Researcher: What surface does this nanobody cover on its target, a STAS domain-containing protein from Methanobacteriaceae?

The target sequence is MEITKNYNEKELTLNIEGRIDTITSQELDKEIQDEMGNFDSLTLDFSDVEYISSAGLRVLISTQKKLKADDIPFVITNVNDTIGEIFRMSGFDKILKIE

The starting nanobody is QVQLVESGGGVVQPGRSLRLSCAASGFTLSDKLSGWYRQAPGKQRELVASIFGGGVFTNYADSVKGRFTISRDNSKNTMYLQMNSLKPEDTAVYYCATILYDEELGTAYIHWGQGTQVTVSS

Computed backbone of the complex, before any changes:
Amino acid sequence: MEITKNYNEKELTLNIEGRIDTITSQELDKEIQDEMGNFDSLTLDFSDVEYISSAGLRVLISTQKKLKADDIPFVITNVNDTIGEIFRMSGFDKILKIE
Amino acid sequence: QVQLVESGGGVVQPGRSLRLSCAASGFTLSDKLSGWYRQAPGKQRELVASIFGGGVFTNYADSVKGRFTISRDNSKNTMYLQMNSLKPEDTAVYYCATILYDEELGTAYIHWGQGTQVTVSS
């Protein structure tokens, strides 16, 4: 899994490539936590995401809860049809903002 | 070889109960996102219920909340759907489904069972 960080002023975008599994979800969580307090909005670009596990979904929900508490926008973009169905199946499409 | 085999469908009167079973082989259900979908004649397949995170997380369609319960028995590698207070609107083919990863294609996919018919009518 590869993560590329791109700032536009205080807008952080993380471009994620590969699989978000039990091990790599910890890496994603760490990258987000390392940037906490440095951004006013967070976007996760899923254009190259192949898979997301239960552990990955938990990281996304935990991130949503933290950022919502501080009124920081959190968006997931460029989700393919299969990842979109994972979000719908889990019910997290009702919680996460997916564009 | 990955397989999902549904059982427990049938014809029942309104207000009765059925329990569907989905036996998995070739992989372990307990660490997967899995669930039940249904497809009524002339309608799109729709999610009914799902379970993941070691069984801690569940999700239900609004139309079945309070009537249906999804569960797993990890010792049998089997997922269940308990369907109480059945209505004619619940008539459909019910499919179990699990999210897996295809190493060759480099993508997630839904693996489907063959389906089991549930008919609710007087």
């Amino acid at each position: 899994m590869e993560i590329t960080k791109n700032y536009n002023e205080k807008e952080l975008t993380l471009n994620i490539e590969g699989r978000i599994d039990t091990i790599t979800s910890q890496e994603l969580d760490k990258e987000i936590q390392d940037e906490m307090g440095n951004f006013d909005s967070l976007t996760l670009d899923f254009s190259d995401v192949e898979y997301i596990s239960s552990a990955g979904l938990r990281v996304l929900i935990s991130t949503q809860k933290k950022l919502k508490a501080d009124d920081i926008p959190f968006v997931i973009t460029n989700v393919n049809d299969t990842i979109g169905e994972i979000f719908r199946m889990s019910g997290f499409d009702k919680i996460l903002k997916i564009e | 070889q990955v397989q999902l085999v549904e059982s427990g469908g049938g014809v029942v009167q309104p207000g009765r109960s059925l329990r569907l079973s989905c036996a998995a082989s070739g992989f372990t259900l307990s660490d997967k996102l899995s669930g039940w979908y249904r497809q009524a004649p002339g309608k799109q397949r729709e999610l009914v219920a799902s379970i993941f995170g070691g069984g801690v997380f569940t999700n239900y369609a609004d139309s079945v909340k309070g009537r249906f319960t999804i569960s797993r028995d990890n010792s049998k590698n089997t997922m269940y759907l308990q369907m109480n207070s059945l209505k004619p609107e619940d008539t459909a083919v019910y499919y179990c489904a699990t999210i897996l990863y295809d190493e060759e294609l480099g993508t997630a996919y839904i693996h489907w069972g063959q389906g089991t018919q549930v008919t609710v009518s007087s």

Modeller: It covers a helical patch with the target's hydrophobic I86, M89 and F92, along with S54, R58 and the loop residues R19, E50 and Y51. Numbering runs sequentially along each chain, without an antibody scheme. All structures and binding outcomes here are computed predictions, not measurements.

Researcher: The binder's E103, in CDR3, grazes target R19. Does E103->D send predicted binding up, down or leave it flat?

Modeller: About flat, so the template stays. The shorter aspartate forms a salt bridge with R19, apparently for little net gain.

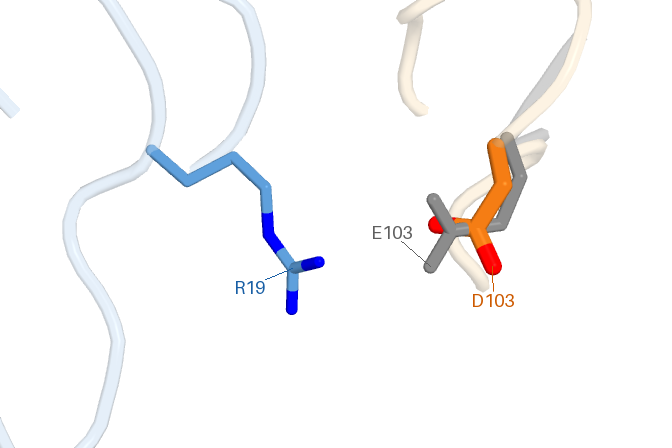
E103->D beside target R19, with the old side chain gray, the new one orange and the target blue. Each close-up shows one of several predicted models, with close polar atoms joined by dashes; a bond that most other predictions lack is treated as absent in the text.

Researcher: F52, in CDR2, rests against target S54, S90 and F92. Is F52->L a help, a hindrance or neither?

Modeller: A predicted help, and this candidate becomes the template. Leucine meets target S54, L57, R58 and F92, while the binder's G53 gains backbone hydrogen bonds to S54 and R58. The smaller side chain probably lets the loop settle against the helix.

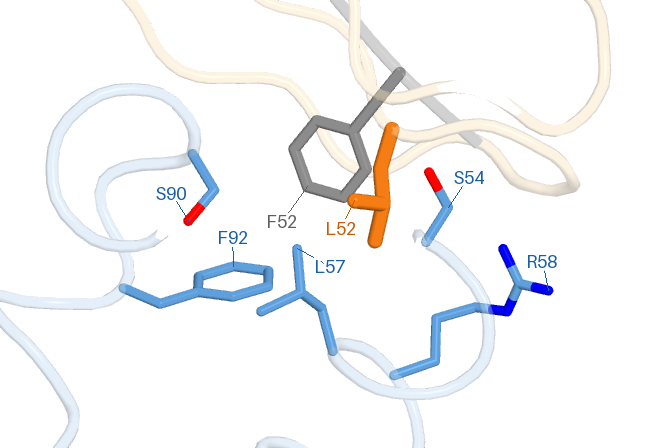
F52->L among target S54, L57, R58, S90 and F92.

Researcher: F57 in CDR2 brushes target R58 and I61, and I110 in CDR3 lies against target E85. How would F57->I + I110->T change engagement?

Modeller: It strengthens modelled engagement, and both edits join the template. I57 contacts target F92, while T110 has no lasting partner. Better hydrophobic packing is plausible, as is relief from removing a greasy group beside a charge, but neither edit can take sole credit.

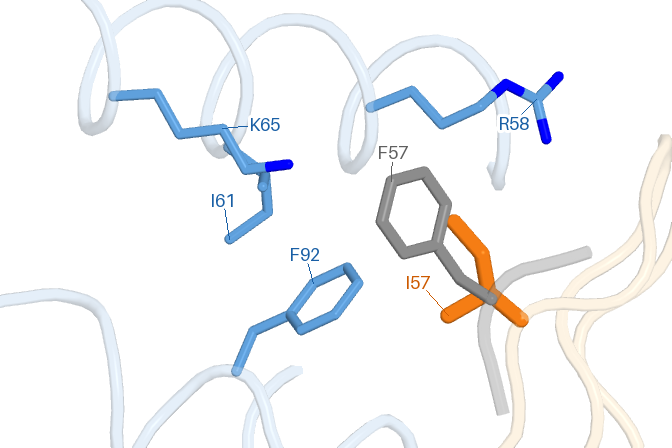
F57->I with target R58, I61, K65 and F92.

Researcher: In CDR3, Y101 contacts target R19, E50 and Y51 and hydrogen-bonds to E50, while A108 pairs backbone to backbone with E50. Up, down or flat for Y101->F + A108->S?

Modeller: Sharply down in the prediction. F101 keeps R19 and Y51 but loses E50, and S108 keeps the backbone bond. The missing tyrosine hydroxyl may matter, though this pair cannot separate the edits.

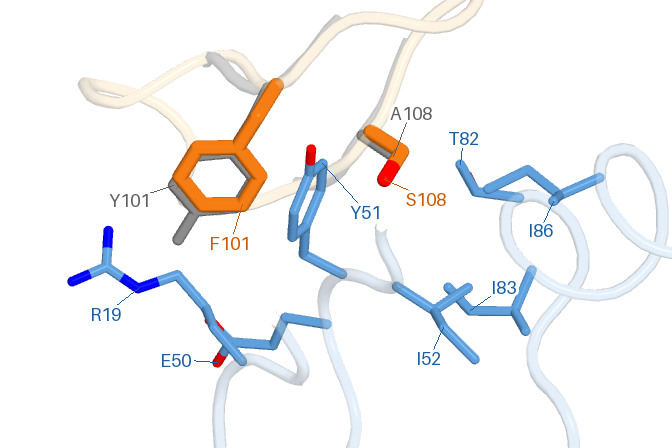
Y101->F + A108->S with target R19, E50, Y51, T82 and I86.

Researcher: Binder E103 still only skims target R19. What is your verdict on E103->D in the present template?

Modeller: A large predicted hindrance. Aspartate now finds no steady contact. Binder L33 loses target I86 and M89, and binder L47 loses M89, while binder Y37 and S50 gain hydrogen bonds to the target backbone at M89 and S90. That rearrangement may be the cost, and it shows how an edit's effect can depend on the template.

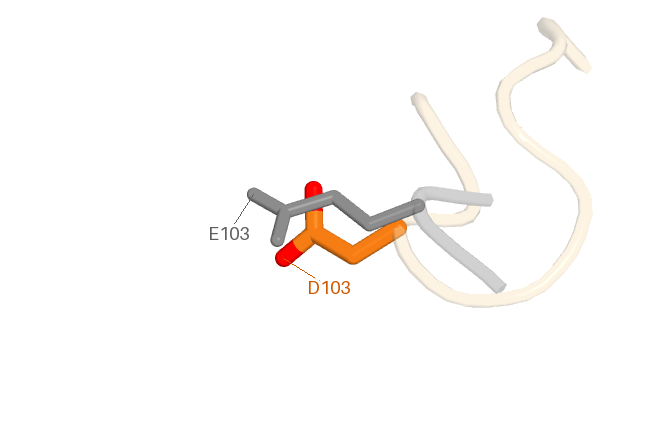
E103->D, with the old binder laid onto the new pose and no target residue near enough to draw.

Researcher: Binder A108 has that backbone bond to target E50. What does A108->S alone do to engagement?

Modeller: It greatly weakens predicted engagement. The bond disappears, and serine only grazes target E50, Y51, T82 and I86. A polar hydroxyl may fit poorly here. The bond survives in the earlier serine candidate, which also fares badly, so its loss may not be the whole explanation.

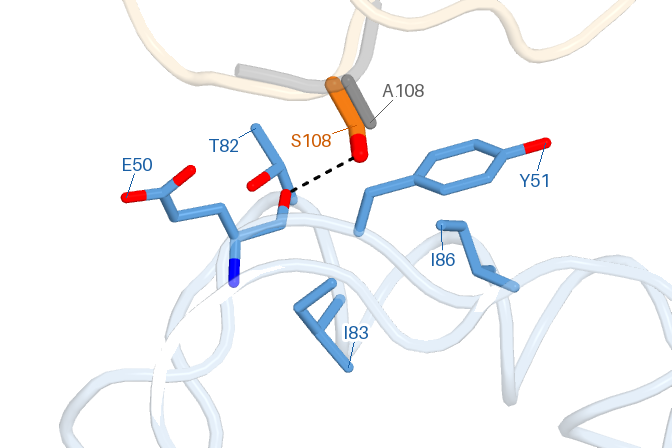
A108->S near target E50, Y51, T82, I83 and I86.

Researcher: G54, in CDR2, lightly touches target R58. Which way does binding go with G54->P?

Modeller: Down, as modelled. Proline makes a backbone hydrogen bond to R58, but binder L33 and L47 lose packing in the same rearrangement seen with E103->D. Its ring may restrict a turn that needs glycine's freedom.

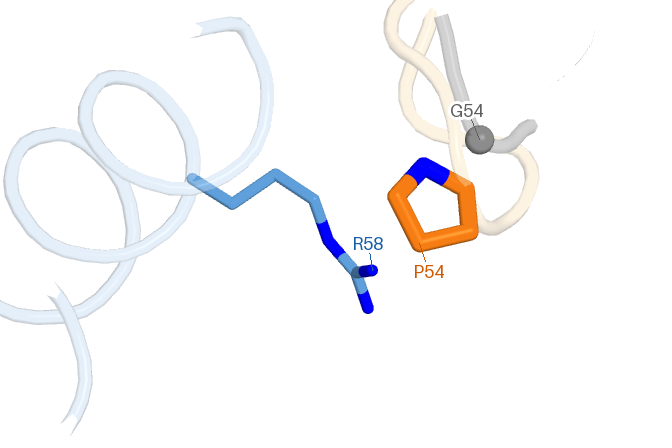
G54->P beside target R58.

Researcher: The binder's neighbouring G55 also brushes target R58. Does G55->D help or hinder?

Modeller: It hinders predicted binding. Aspartate lies against R58 and forms a salt bridge, yet that rearrangement around target M89 recurs. The charge pair seemingly cannot repay the lost packing or flexibility.

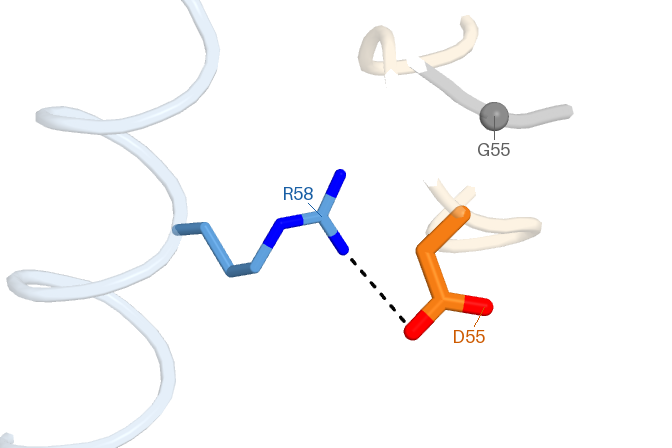
G55->D beside target R58.

Researcher: I99, in CDR3, sits on target I86 and M89, and binder Y101 holds target R19, E50 and Y51. How would I99->N + Y101->K alter engagement?

Modeller: Computed engagement is far weaker. N99 keeps only I86, and K101 contacts Y51 while bringing a positive charge near R19. Binder L47 and S50 also lose target M89. Repulsion and reduced hydrophobic cover could both contribute.

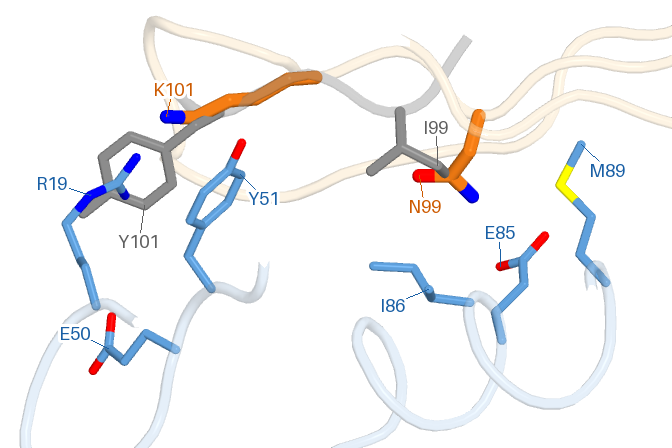
I99->N + Y101->K with target R19, E50, Y51, E85, I86 and M89.

Researcher: L33, in CDR1, nestles against target I86, M89 and S90, and binder G53 bonds through its backbone to target S54 and R58. Up, down or flat for L33->W + G53->Y?

Modeller: Far down, by prediction. No reliable bound arrangement emerges, so the new contacts are unknown. The large rings may crowd the interface, but that is conjecture.

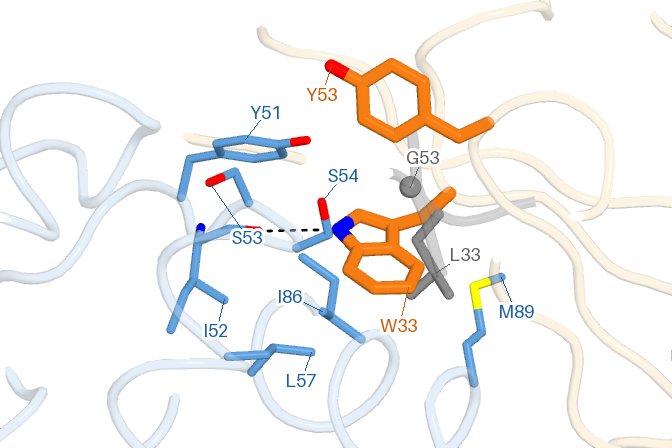
L33->W + G53->Y with target Y51, S54, L57, I86 and M89.

Researcher: D31, in CDR1, grazes target S54, and binder L52 contacts target S54, L57 and F92. Your verdict on D31->G + L52->F?

Modeller: A predicted hindrance. G31 has no steady partner, and F52 meets target S53, S54 and L57. Binder G53 loses its backbone bonds, consistent with the ring displacing the loop, although D31->G may contribute.

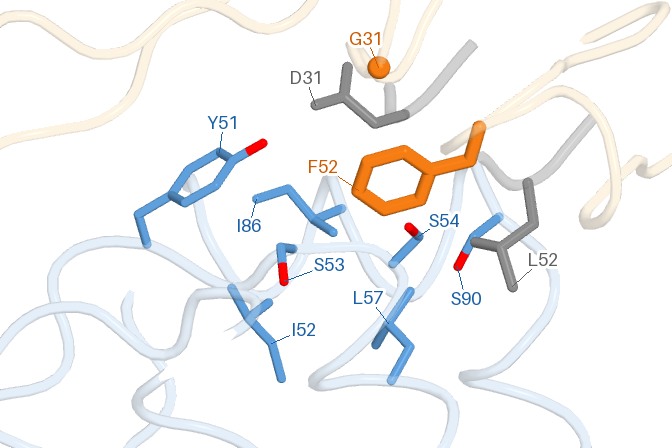
D31->G + L52->F with target S53, S54, L57, I86 and S90.

Researcher: Given binder D31's slight contact with target S54, how would D31->N change engagement?

Modeller: It weakens modelled engagement greatly. Asparagine grazes S54 just as aspartate does, so the contacts do not explain the drop.

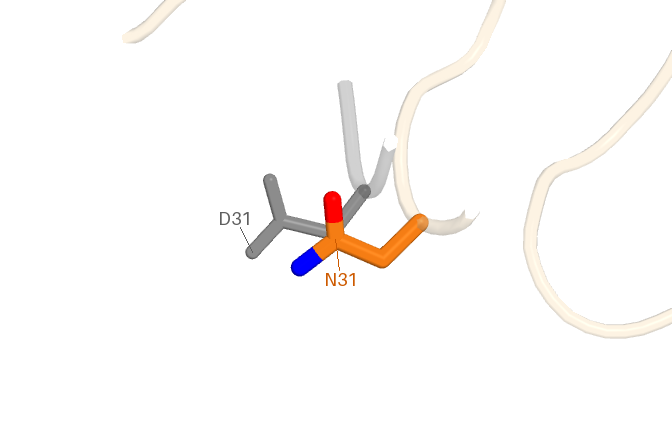
D31->N, with no target residue close enough to draw.

Researcher: Binder Y101 spans target R19, E50 and Y51, while T107, also in CDR3, skims target E50 and T82. Where does Y101->F + T107->K take binding?

Modeller: Steeply down in the prediction. F101 again loses E50, K107 only brushes it, and binder A108 loses its backbone bond there. CDR3 probably loosens from this target loop, though neither edit is isolated.

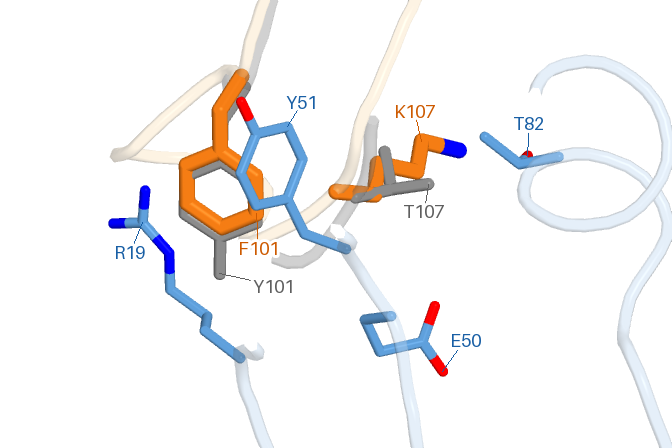
Y101->F + T107->K with target R19, E50, Y51 and T82.

Researcher: Binder L52 and I57 both touch target F92, with L52 also on target S54 and L57. Is restoring the rings, L52->F + I57->F, a help or a hindrance?

Modeller: A hindrance, as computed. F52 contacts target S54, L57, I61 and S90, and F57 contacts target R58 and I61. Neither reaches F92, and binder G53 loses its bond to R58, suggesting that branched aliphatic side chains fit better.

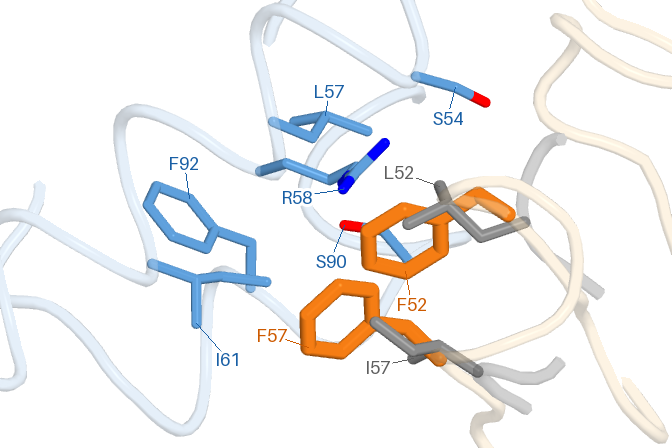
L52->F + I57->F among target S54, L57, R58, I61, S90 and F92.

Researcher: N59, in CDR2, hydrogen-bonds to the target's M89 backbone and rests on S90 and G91. Binder Y101 bonds to target E50. What would N59->S + Y101->W do to engagement?

Modeller: Predicted engagement becomes much weaker. S59 scarcely reaches S90 and G91, and W101 keeps target R19 and Y51 but loses E50. Binder G53 and A108 lose their backbone bonds too. Serine may be too short, and tryptophan lacks tyrosine's hydroxyl; either could be responsible.

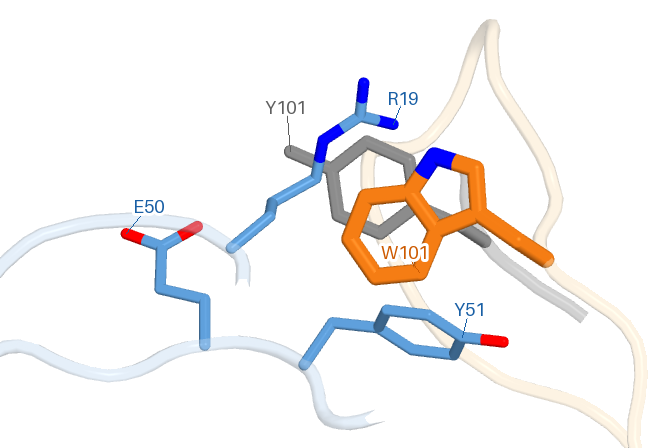
Y101->W with target R19, E50 and Y51.

Researcher: Binder L52 lies against target S54, L57 and F92. Up, down or flat for L52->E?

Modeller: Down, in the model. Glutamate trades that packing for a salt bridge with target R58, and binder G53 loses its bond to R58. Hydrophobic fit seems worth more here than charge pairing.

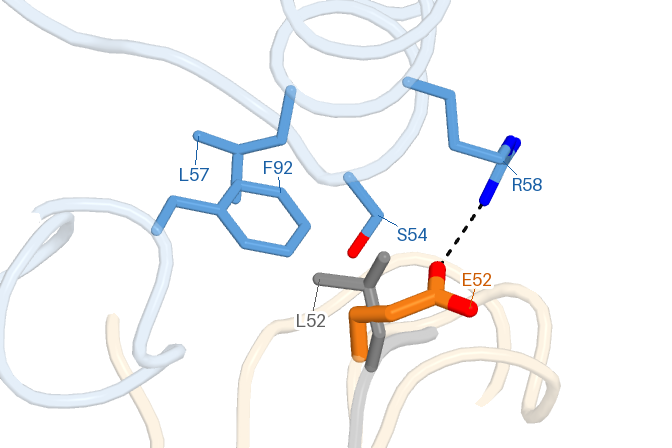
L52->E among target S54, L57, R58 and F92.

Researcher: Which design comes out best overall?

Modeller: The template carrying F52->L + F57->I + I110->T. Its predicted binding is far better than the starting design's, and its interface is modelled with confidence.

Its sequence is QVQLVESGGGVVQPGRSLRLSCAASGFTLSDKLSGWYRQAPGKQRELVASILGGGVITNYADSVKGRFTISRDNSKNTMYLQMNSLKPEDTAVYYCATILYDEELGTAYTHWGQGTQVTVSS

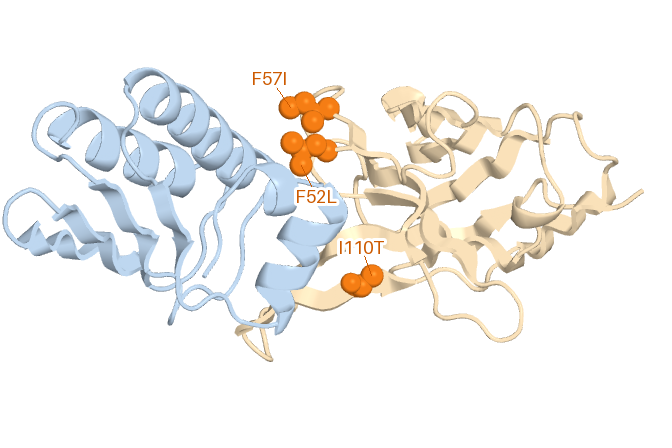
The final complex, with the target pale blue, the binder pale orange and side chains that differ from the start as orange spheres.

Researcher: So what does this target want from a binder?

Modeller: The predictions favor hydrophobic cover for target I86 and M89 from binder L33 and I99, with framework Y37 and L47 also against M89. Binder S50 and N59 supply polar groups for M89's backbone. Near target F92, they favor leucine at binder position 52 and probably isoleucine at 57, with G53 bonding to target S54 and R58. At target E50, they favor the binder's hydroxyl-bearing Y101 and small A108, although the case for Y101 rests on paired edits.

They argue against replacing the CDR2 glycines, putting a ring or an acid at binder position 52, or gaining a salt bridge at the expense of packing. They also favor keeping binder D31 and E103, where even conservative edits can be costly despite scant contact with the target.